How does an antibody hold a site where a glycine-rich loop offers mostly backbone, and the neighbouring strands mix charged side chains with greasy ones? That was the problem posed by dynein light chain Tctex-type 1 from Clupeocephala. Nothing here was measured: the complexes were predicted structures, and effects on binding were inferred from how their interfaces scored.

The target sequence: MTGMEDYQNGNEGSFNSEEAETVVKECIENVVGGDDYSQSQVNKWTASIVERCLTQLVKQGKPYKYMVTCAVMQKTGAGLHTANSCYWDTAMDGSCTVRWENRTMYCVVSVFAVTVA

The starting antibody Fv: VH: QVQLQQSGPEDVKPGASVKISCKASGYSSTSSFLTWNWVKQSPGKGLEWLAHIPPFEFTDYNPSLKSRATLTVDKSSSTVYLELRSLTSEDSSVYYCARTEYYDDGEIETYWGQGTTVTVSS VL: DIVMTQTPSSLPVSLGDQASISCRSSQSLLDSNGINLLEWYLQKPGQSPKLLIYKASNRASGVPDRFSGSGSGTDFTLKISRVEAEDLGIYYCFQLRSLPLTFGAGTKLELK

Computed backbone of the complex, before any changes:
Amino acid sequence: MTGMEDYQNGNEGSFNSEEAETVVKECIENVVGGDDYSQSQVNKWTASIVERCLTQLVKQGKPYKYMVTCAVMQKTGAGLHTANSCYWDTAMDGSCTVRWENRTMYCVVSVFAVTVA
Amino acid sequence: QVQLQQSGPEDVKPGASVKISCKASGYSSTSSFLTWNWVKQSPGKGLEWLAHIPPFEFTDYNPSLKSRATLTVDKSSSTVYLELRSLTSEDSSVYYCARTEYYDDGEIETYWGQGTTVTVSS
Amino acid sequence: DIVMTQTPSSLPVSLGDQASISCRSSQSLLDSNGINLLEWYLQKPGQSPKLLIYKASNRASGVPDRFSGSGSGTDFTLKISRVEAEDLGIYYCFQLRSLPLTFGAGTKLELK
Repeated sequence: MTGMEDYQNGNEGSFNSEEAETVVKECIENVVGGDDYSQSQVNKWTASIVERCLTQLVKQGKPYKYMVTCAVMQKTGAGLHTANSCYWDTAMDGSCTVRWENRTMYCVVSVFAVTVA
Repeated sequence: QVQLQQSGPEDVKPGASVKISCKASGYSSTSSFLTWNWVKQSPGKGLEWLAHIPPFEFTDYNPSLKSRATLTVDKSSSTVYLELRSLTSEDSSVYYCARTEYYDDGEIETYWGQGTTVTVSS
Repeated sequence: DIVMTQTPSSLPVSLGDQASISCRSSQSLLDSNGINLLEWYLQKPGQSPKLLIYKASNRASGVPDRFSGSGSGTDFTLKISRVEAEDLGIYYCFQLRSLPLTFGAGTKLELK
């Protein structure tokens, strides 16, 4: 029965949100670093953050399809609004949302991981 | 409708701290998101924005507070707290909380507490 | 900091008059979507402030249509077409474009 342990090791099932959050936070910091909000840079930043997050998550080799969203918003009085809704396999699929800020902006990144059979 | 109820008046000595509460009651689950703000009004003067909590519980402060303030939220009781430390006579004011709800159609609703008077005297 | 300059500081009126209050910001209040992040509040004696106008020109729920807001960028105006007794108090403009958020100094609408 030693072969039955392989399916346990190869398919643990649940999404590790803390691991994903660490990856995302590093991606954000690598792209925006210590910069202040810049209207001319924000489109490039959001695209870069999403691309880096996807690249790093895919490199983990886990059996997921990923969707990543990124919102960068200058700090104003009208906060940032987002909403997520998923109809999926709650035992196998998962998501996380990372909030990051500096003095001039907020950054909110959501990752959705859907298991591929 | 949402109503905001603030804690009662505070008489304190210079150097003390106060913690003002603002509790929401009523129902408003249909908004897309909400923000909390604190506003100060000194006697015979206008309004000064102090701090806010935008969505995701970020906190931002007016630099005029010189790091003497802390916002906290108790989600279970729908209560926001403003703590002010190292008080001086210039902190004697009425303190308001305000909650703004944002809806998908671009409309907003803003609710204000009744105000909390803080008096700092020796 | 964005400085909000209101004029006049005091506006004496008779009931039924038209009233006009000006608010000028030191920087544009337009966000990246072309929305003016400016609000108008009324504070009646002994009461908390109440929102009248948001996004420079939208009336808040329950605000009579005699109130109108206009302007864009740095220059804004609140108009009251026919002043009623319940309109007396102090009017504030408030910018939400940049932290710290800032109010104008207020305009007192009062009877002559």

Numbering ran sequentially along each chain. Antibody residues carry VH or VL, and all others belong to the target. In the starting model, the target loop from K75 to T82 met both antibody chains, while CDR-H2 lay against strand residues R99 to E101, Y106 and V108. Each mutant was made from the best design so far, the template, and compared with it.

We begin in CDR-H2, where VH F56Y was far inferior by the score. The phenylalanine had packed on V108 and hydrogen-bonded through its backbone to R99. The mutant gave no reliable pose, so its contacts were unknown, but the added hydroxyl may have been unwelcome at a nonpolar contact.

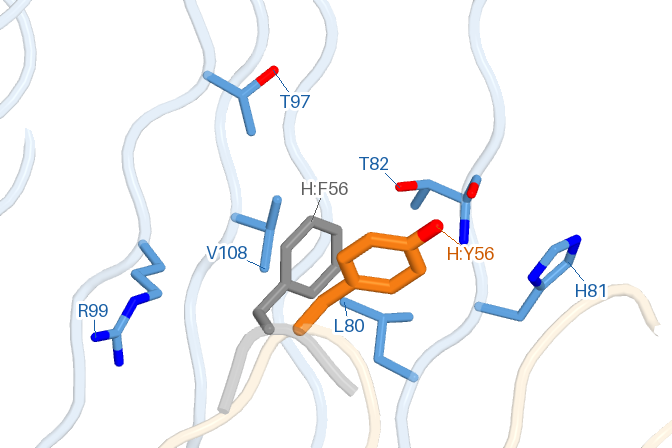
VH F56Y overlaid on the template pose near R99 and V108, with the old side chain gray, the new one orange and target residues blue. Each close-up shows one of several predicted models, with close polar atoms joined by dashes; the text goes by what most predictions agree on, which may be fewer bonds.

VH F56H also scored far below the template and could not be placed with confidence. Histidine is smaller and more polar than phenylalanine, which suggested that an aromatic ring alone was not enough beside V108.

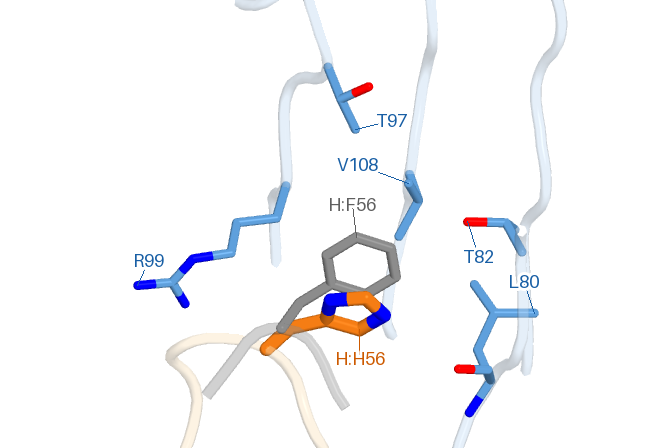
VH F56H overlaid on the template pose near L80, R99 and V108.

With VH T59Q, the score was essentially unchanged. Both side chains merely grazed E101, and new packing between VH Y102 and G79 brought no evident benefit. Threonine stayed.

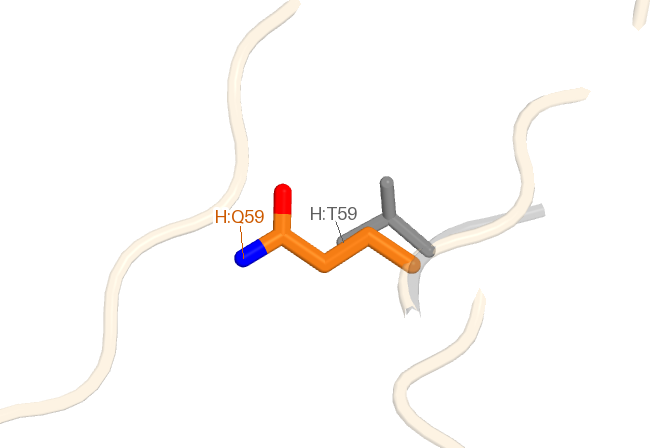
VH T59Q, with no target residue close enough to draw.

In CDR-H1, VH F33W was superior by the score and became the template. Phenylalanine had packed on G79 and H81. Tryptophan kept both contacts, reached L80 and hydrogen-bonded to the backbone of A78. Its indole NH offers a donor that phenylalanine lacks, a plausible advantage against exposed loop carbonyls.

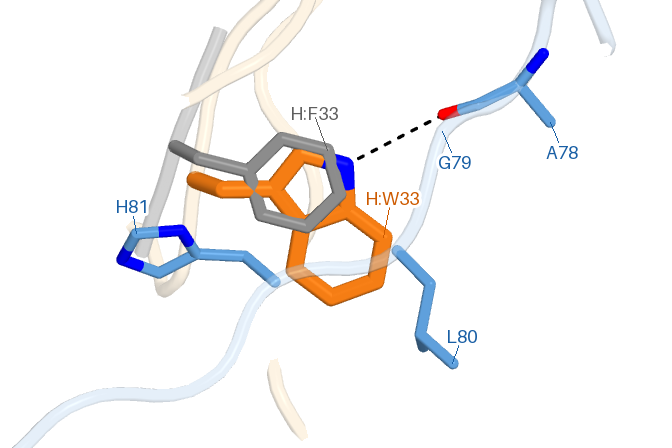
VH F33W beside A78, G79, L80 and H81.

VH D60L came out far inferior, with no trustworthy pose. The aspartate in CDR-H2 had formed a salt bridge with K75 and a hydrogen bond to Y106, packing on both. Leucine could make neither bond, and that loss probably outweighed any relief of repulsion from nearby E101.

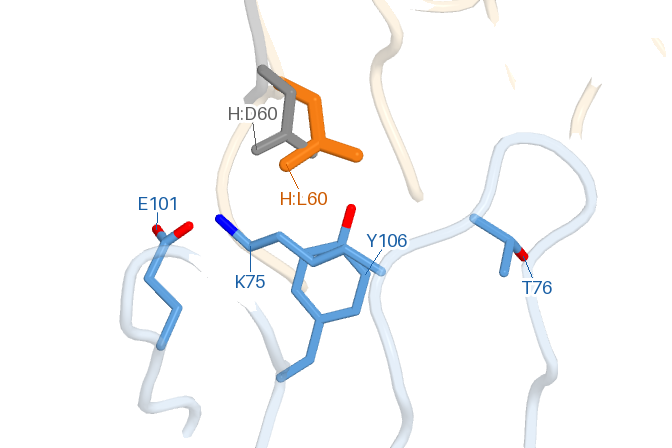
VH D60L overlaid on the template pose near K75, E101 and Y106.

Over in CDR-L1, the score put VL L37F far behind the template. Leucine had packed on T76, whereas the mutant had no dependable placement. A broad, rigid ring may have fitted poorly so close to the loop.

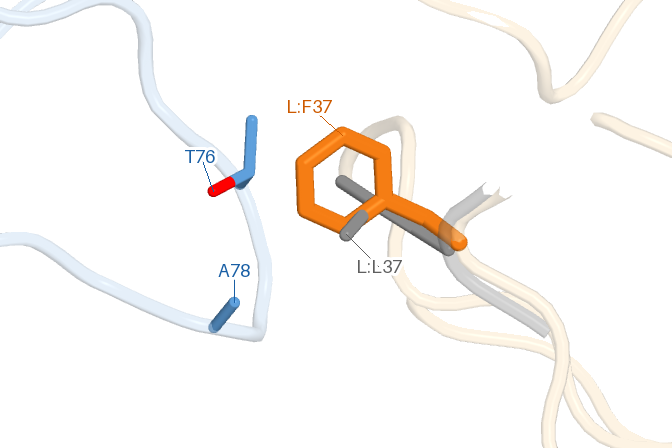
VL L37F overlaid on the template pose near T76 and A78.

The same substitution in CDR-L3, VL L96F, was likewise far inferior and left the pose uncertain. This leucine had packed on G77, and their backbones had shared a hydrogen bond. Glycine lets a partner approach closely, and extra bulk could have prevented that approach.

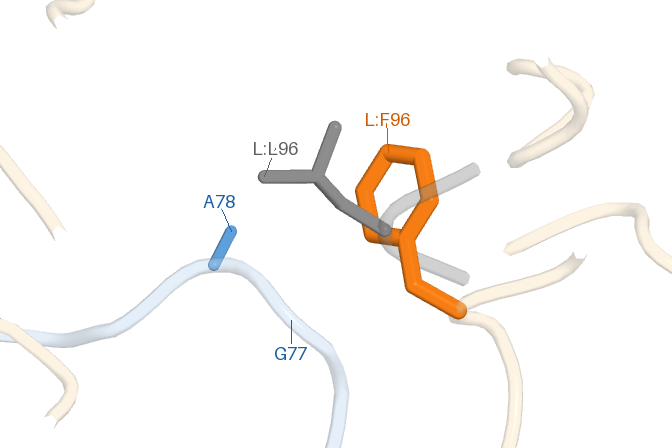
VL L96F beside G77 and A78.

VL S32E proved superior by the score and was carried forward. The CDR-L1 serine had only brushed Q39. Glutamate packed on Q39 and Y37 and hydrogen-bonded to Y37. Its extra length apparently brought an acceptor within reach of the tyrosine at the edge of the site.

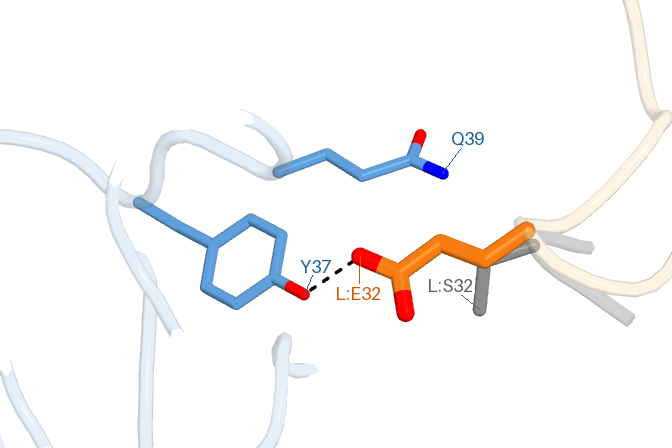
VL S32E beside Y37 and Q39.

For VH T35R, the score was far inferior. The CDR-H1 threonine had made little contact with G77 and A78, while arginine packed on G77 and hydrogen-bonded to its backbone. However, VH Y102 lost its packing on A78, and VL E32 its packing on Y37. Accommodating a long, charged side chain seemed to cost more than the new bond returned.

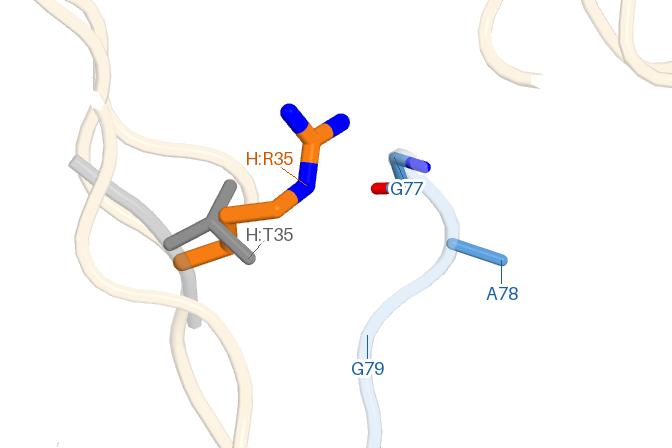
VH T35R beside G77, A78 and G79.

In CDR-H3, VH Y102R fell far short of the template, yielding no credible pose. Tyrosine had packed on A78, and a flexible cation was presumably a poor replacement for a flat ring against this uncharged stretch.

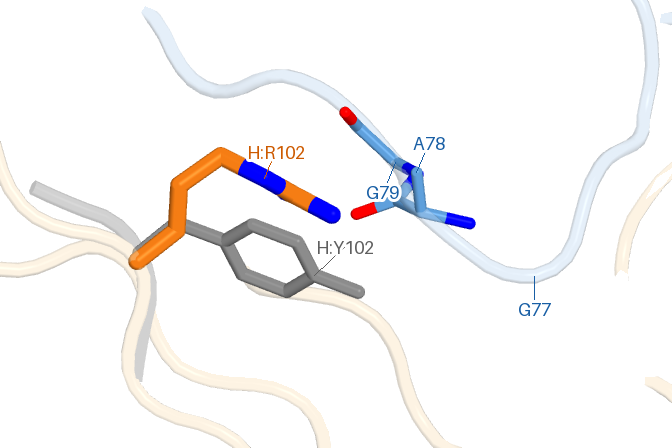
VH Y102R overlaid on the template pose near G77, A78 and G79.

VH Y102M was far inferior too, again without a reliable pose. Since an uncharged replacement also lost out, charge alone could not explain the pair. The tyrosine's ring, its hydroxyl or both probably mattered.

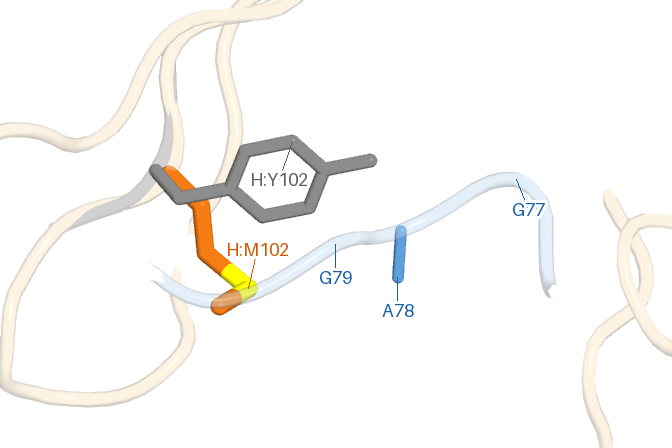
VH Y102M overlaid on the template pose near G77, A78 and G79.

VH H52Q scored about level with the template. Glutamine preserved the CDR-H2 histidine's hydrogen bond to Y106 and added one to the backbone of T76. The contacts did not explain why that extra bond earned nothing, and histidine was retained.

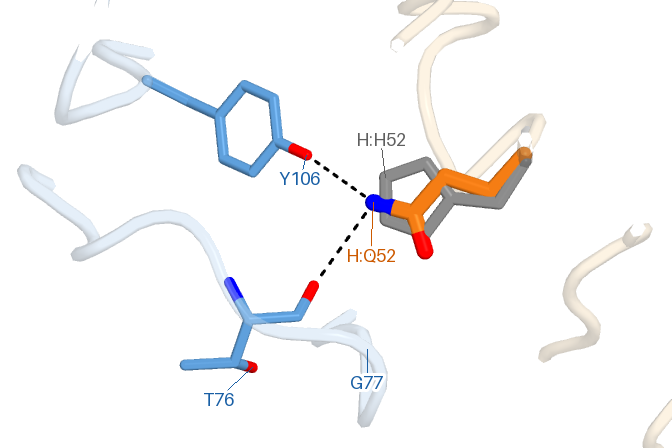
VH H52Q beside T76, G77 and Y106.

By the score, VH F56W was far inferior. In this template, phenylalanine packed on H81 and V108 and made its backbone bond to R99; tryptophan kept only H81. VH E57 gained a salt bridge to R99, and VH H52 packed on G77 and bonded to its backbone, but VH W33 lost its backbone bond with G79 and its packing on L80 and H81. The larger ring appeared to shift the interface, suggesting that this spot was selective for size as well as polarity.

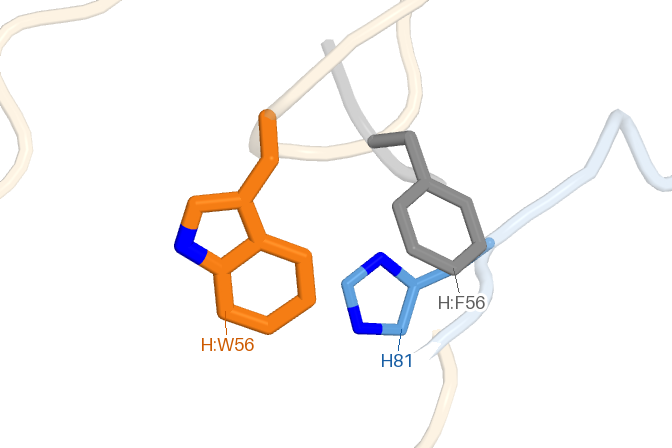
VH F56W near H81, with the template laid onto the mutant's pose.

VH W33N scored as superior and took over as the template. Tryptophan had bonded to the backbones of A78 and G79 and packed along G79, L80 and H81. Asparagine instead hydrogen-bonded to H81 and the backbone of T82, still packing on H81. Around it, VH Y102 moved its packing from A78 to G79, VL L37 picked up A78, and VH D104 met H81 as VH P55 and VH F56 left it. Both gains at this position introduced hydrogen bonds, so well-placed polar groups seemed to matter more than bulk.

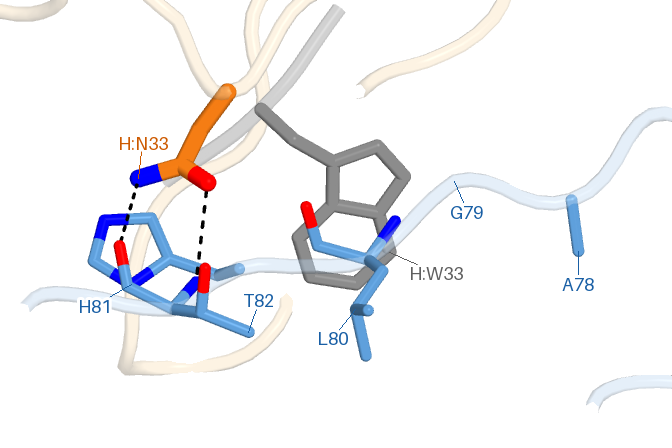
VH W33N beside the loop from A78 to T82.

VL L99W ranked far below the template, and no convincing pose emerged. The CDR-L3 leucine had packed on K75. An indole may have crowded that lysine, which was also the salt-bridge partner of VH D60.

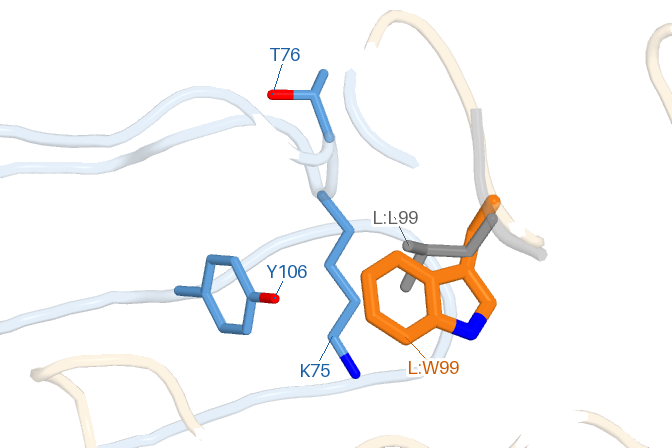
VL L99W overlaid on the template pose near K75, T76 and Y106.

The score for VH H52Y was far inferior, and the complex could not be modelled with confidence. Histidine and glutamine had each hydrogen-bonded to Y106. Tyrosine can form such bonds too, but was probably too long for the space beside the loop.

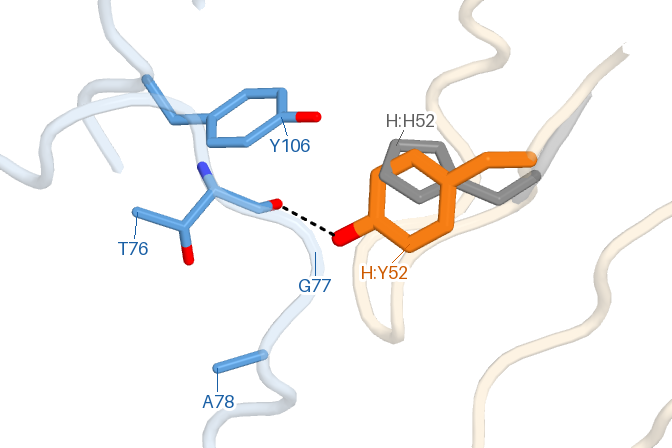
VH H52Y overlaid on the template pose near T76, G77, A78 and Y106.

VH P54A was superior by the score and was kept. Alanine packed on Y106 just as proline had, so the visible gains lay nearby: VH P55 now packed on G79 and L80, and VH F56 reached M73. Removing the proline ring may have let CDR-H2 settle more closely against the target.

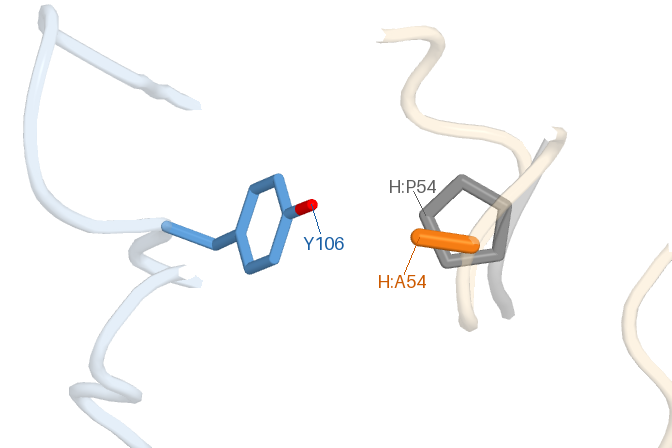
VH P54A beside Y106.

That mutant was the best design overall, combining VH F33N (by way of tryptophan), VH P54A and VL S32E. It was far superior to the start by the score, with a confidently predicted interface.

Its sequence: VH: QVQLQQSGPEDVKPGASVKISCKASGYSSTSSNLTWNWVKQSPGKGLEWLAHIAPFEFTDYNPSLKSRATLTVDKSSSTVYLELRSLTSEDSSVYYCARTEYYDDGEIETYWGQGTTVTVSS VL: DIVMTQTPSSLPVSLGDQASISCRSSQSLLDENGINLLEWYLQKPGQSPKLLIYKASNRASGVPDRFSGSGSGTDFTLKISRVEAEDLGIYYCFQLRSLPLTFGAGTKLELK

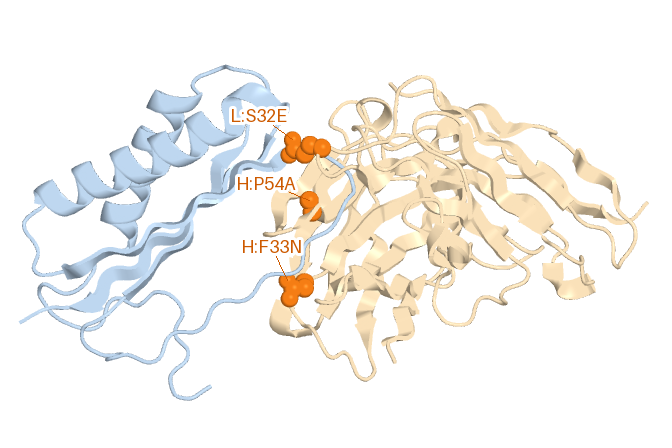
The final complex, with the target pale blue, the antibody pale orange and side chains that differ from the start as orange spheres.

So what did this target want? On the strands, the predictions favored phenylalanine at VH 56 against M73, L80 and V108, aspartate at VH 60 for K75 and Y106, and a modestly sized hydrogen-bonding residue at VH 52. Alanine was preferred to proline at VH 54, while VH F58, never varied, covered R99 to E101, Y106 and V108.

Along the loop, they favored asparagine at VH 33 for H81 and T82, tyrosine at VH 102 against G79, and leucines at VL 37, 96 and 99. At the edge, glutamate at VL 32 reached Y37 and Q39.

The changes to avoid, by these predictions, were aromatic rings in place of those leucines, tyrosine at VH 52, arginine at VH 35, a larger or more polar ring at VH 56, and loss of the VH 60 carboxylate or the VH 102 tyrosine. The modelled site rewarded a close fit and well-placed hydrogen bonds, provided the neighbouring contacts still supported them.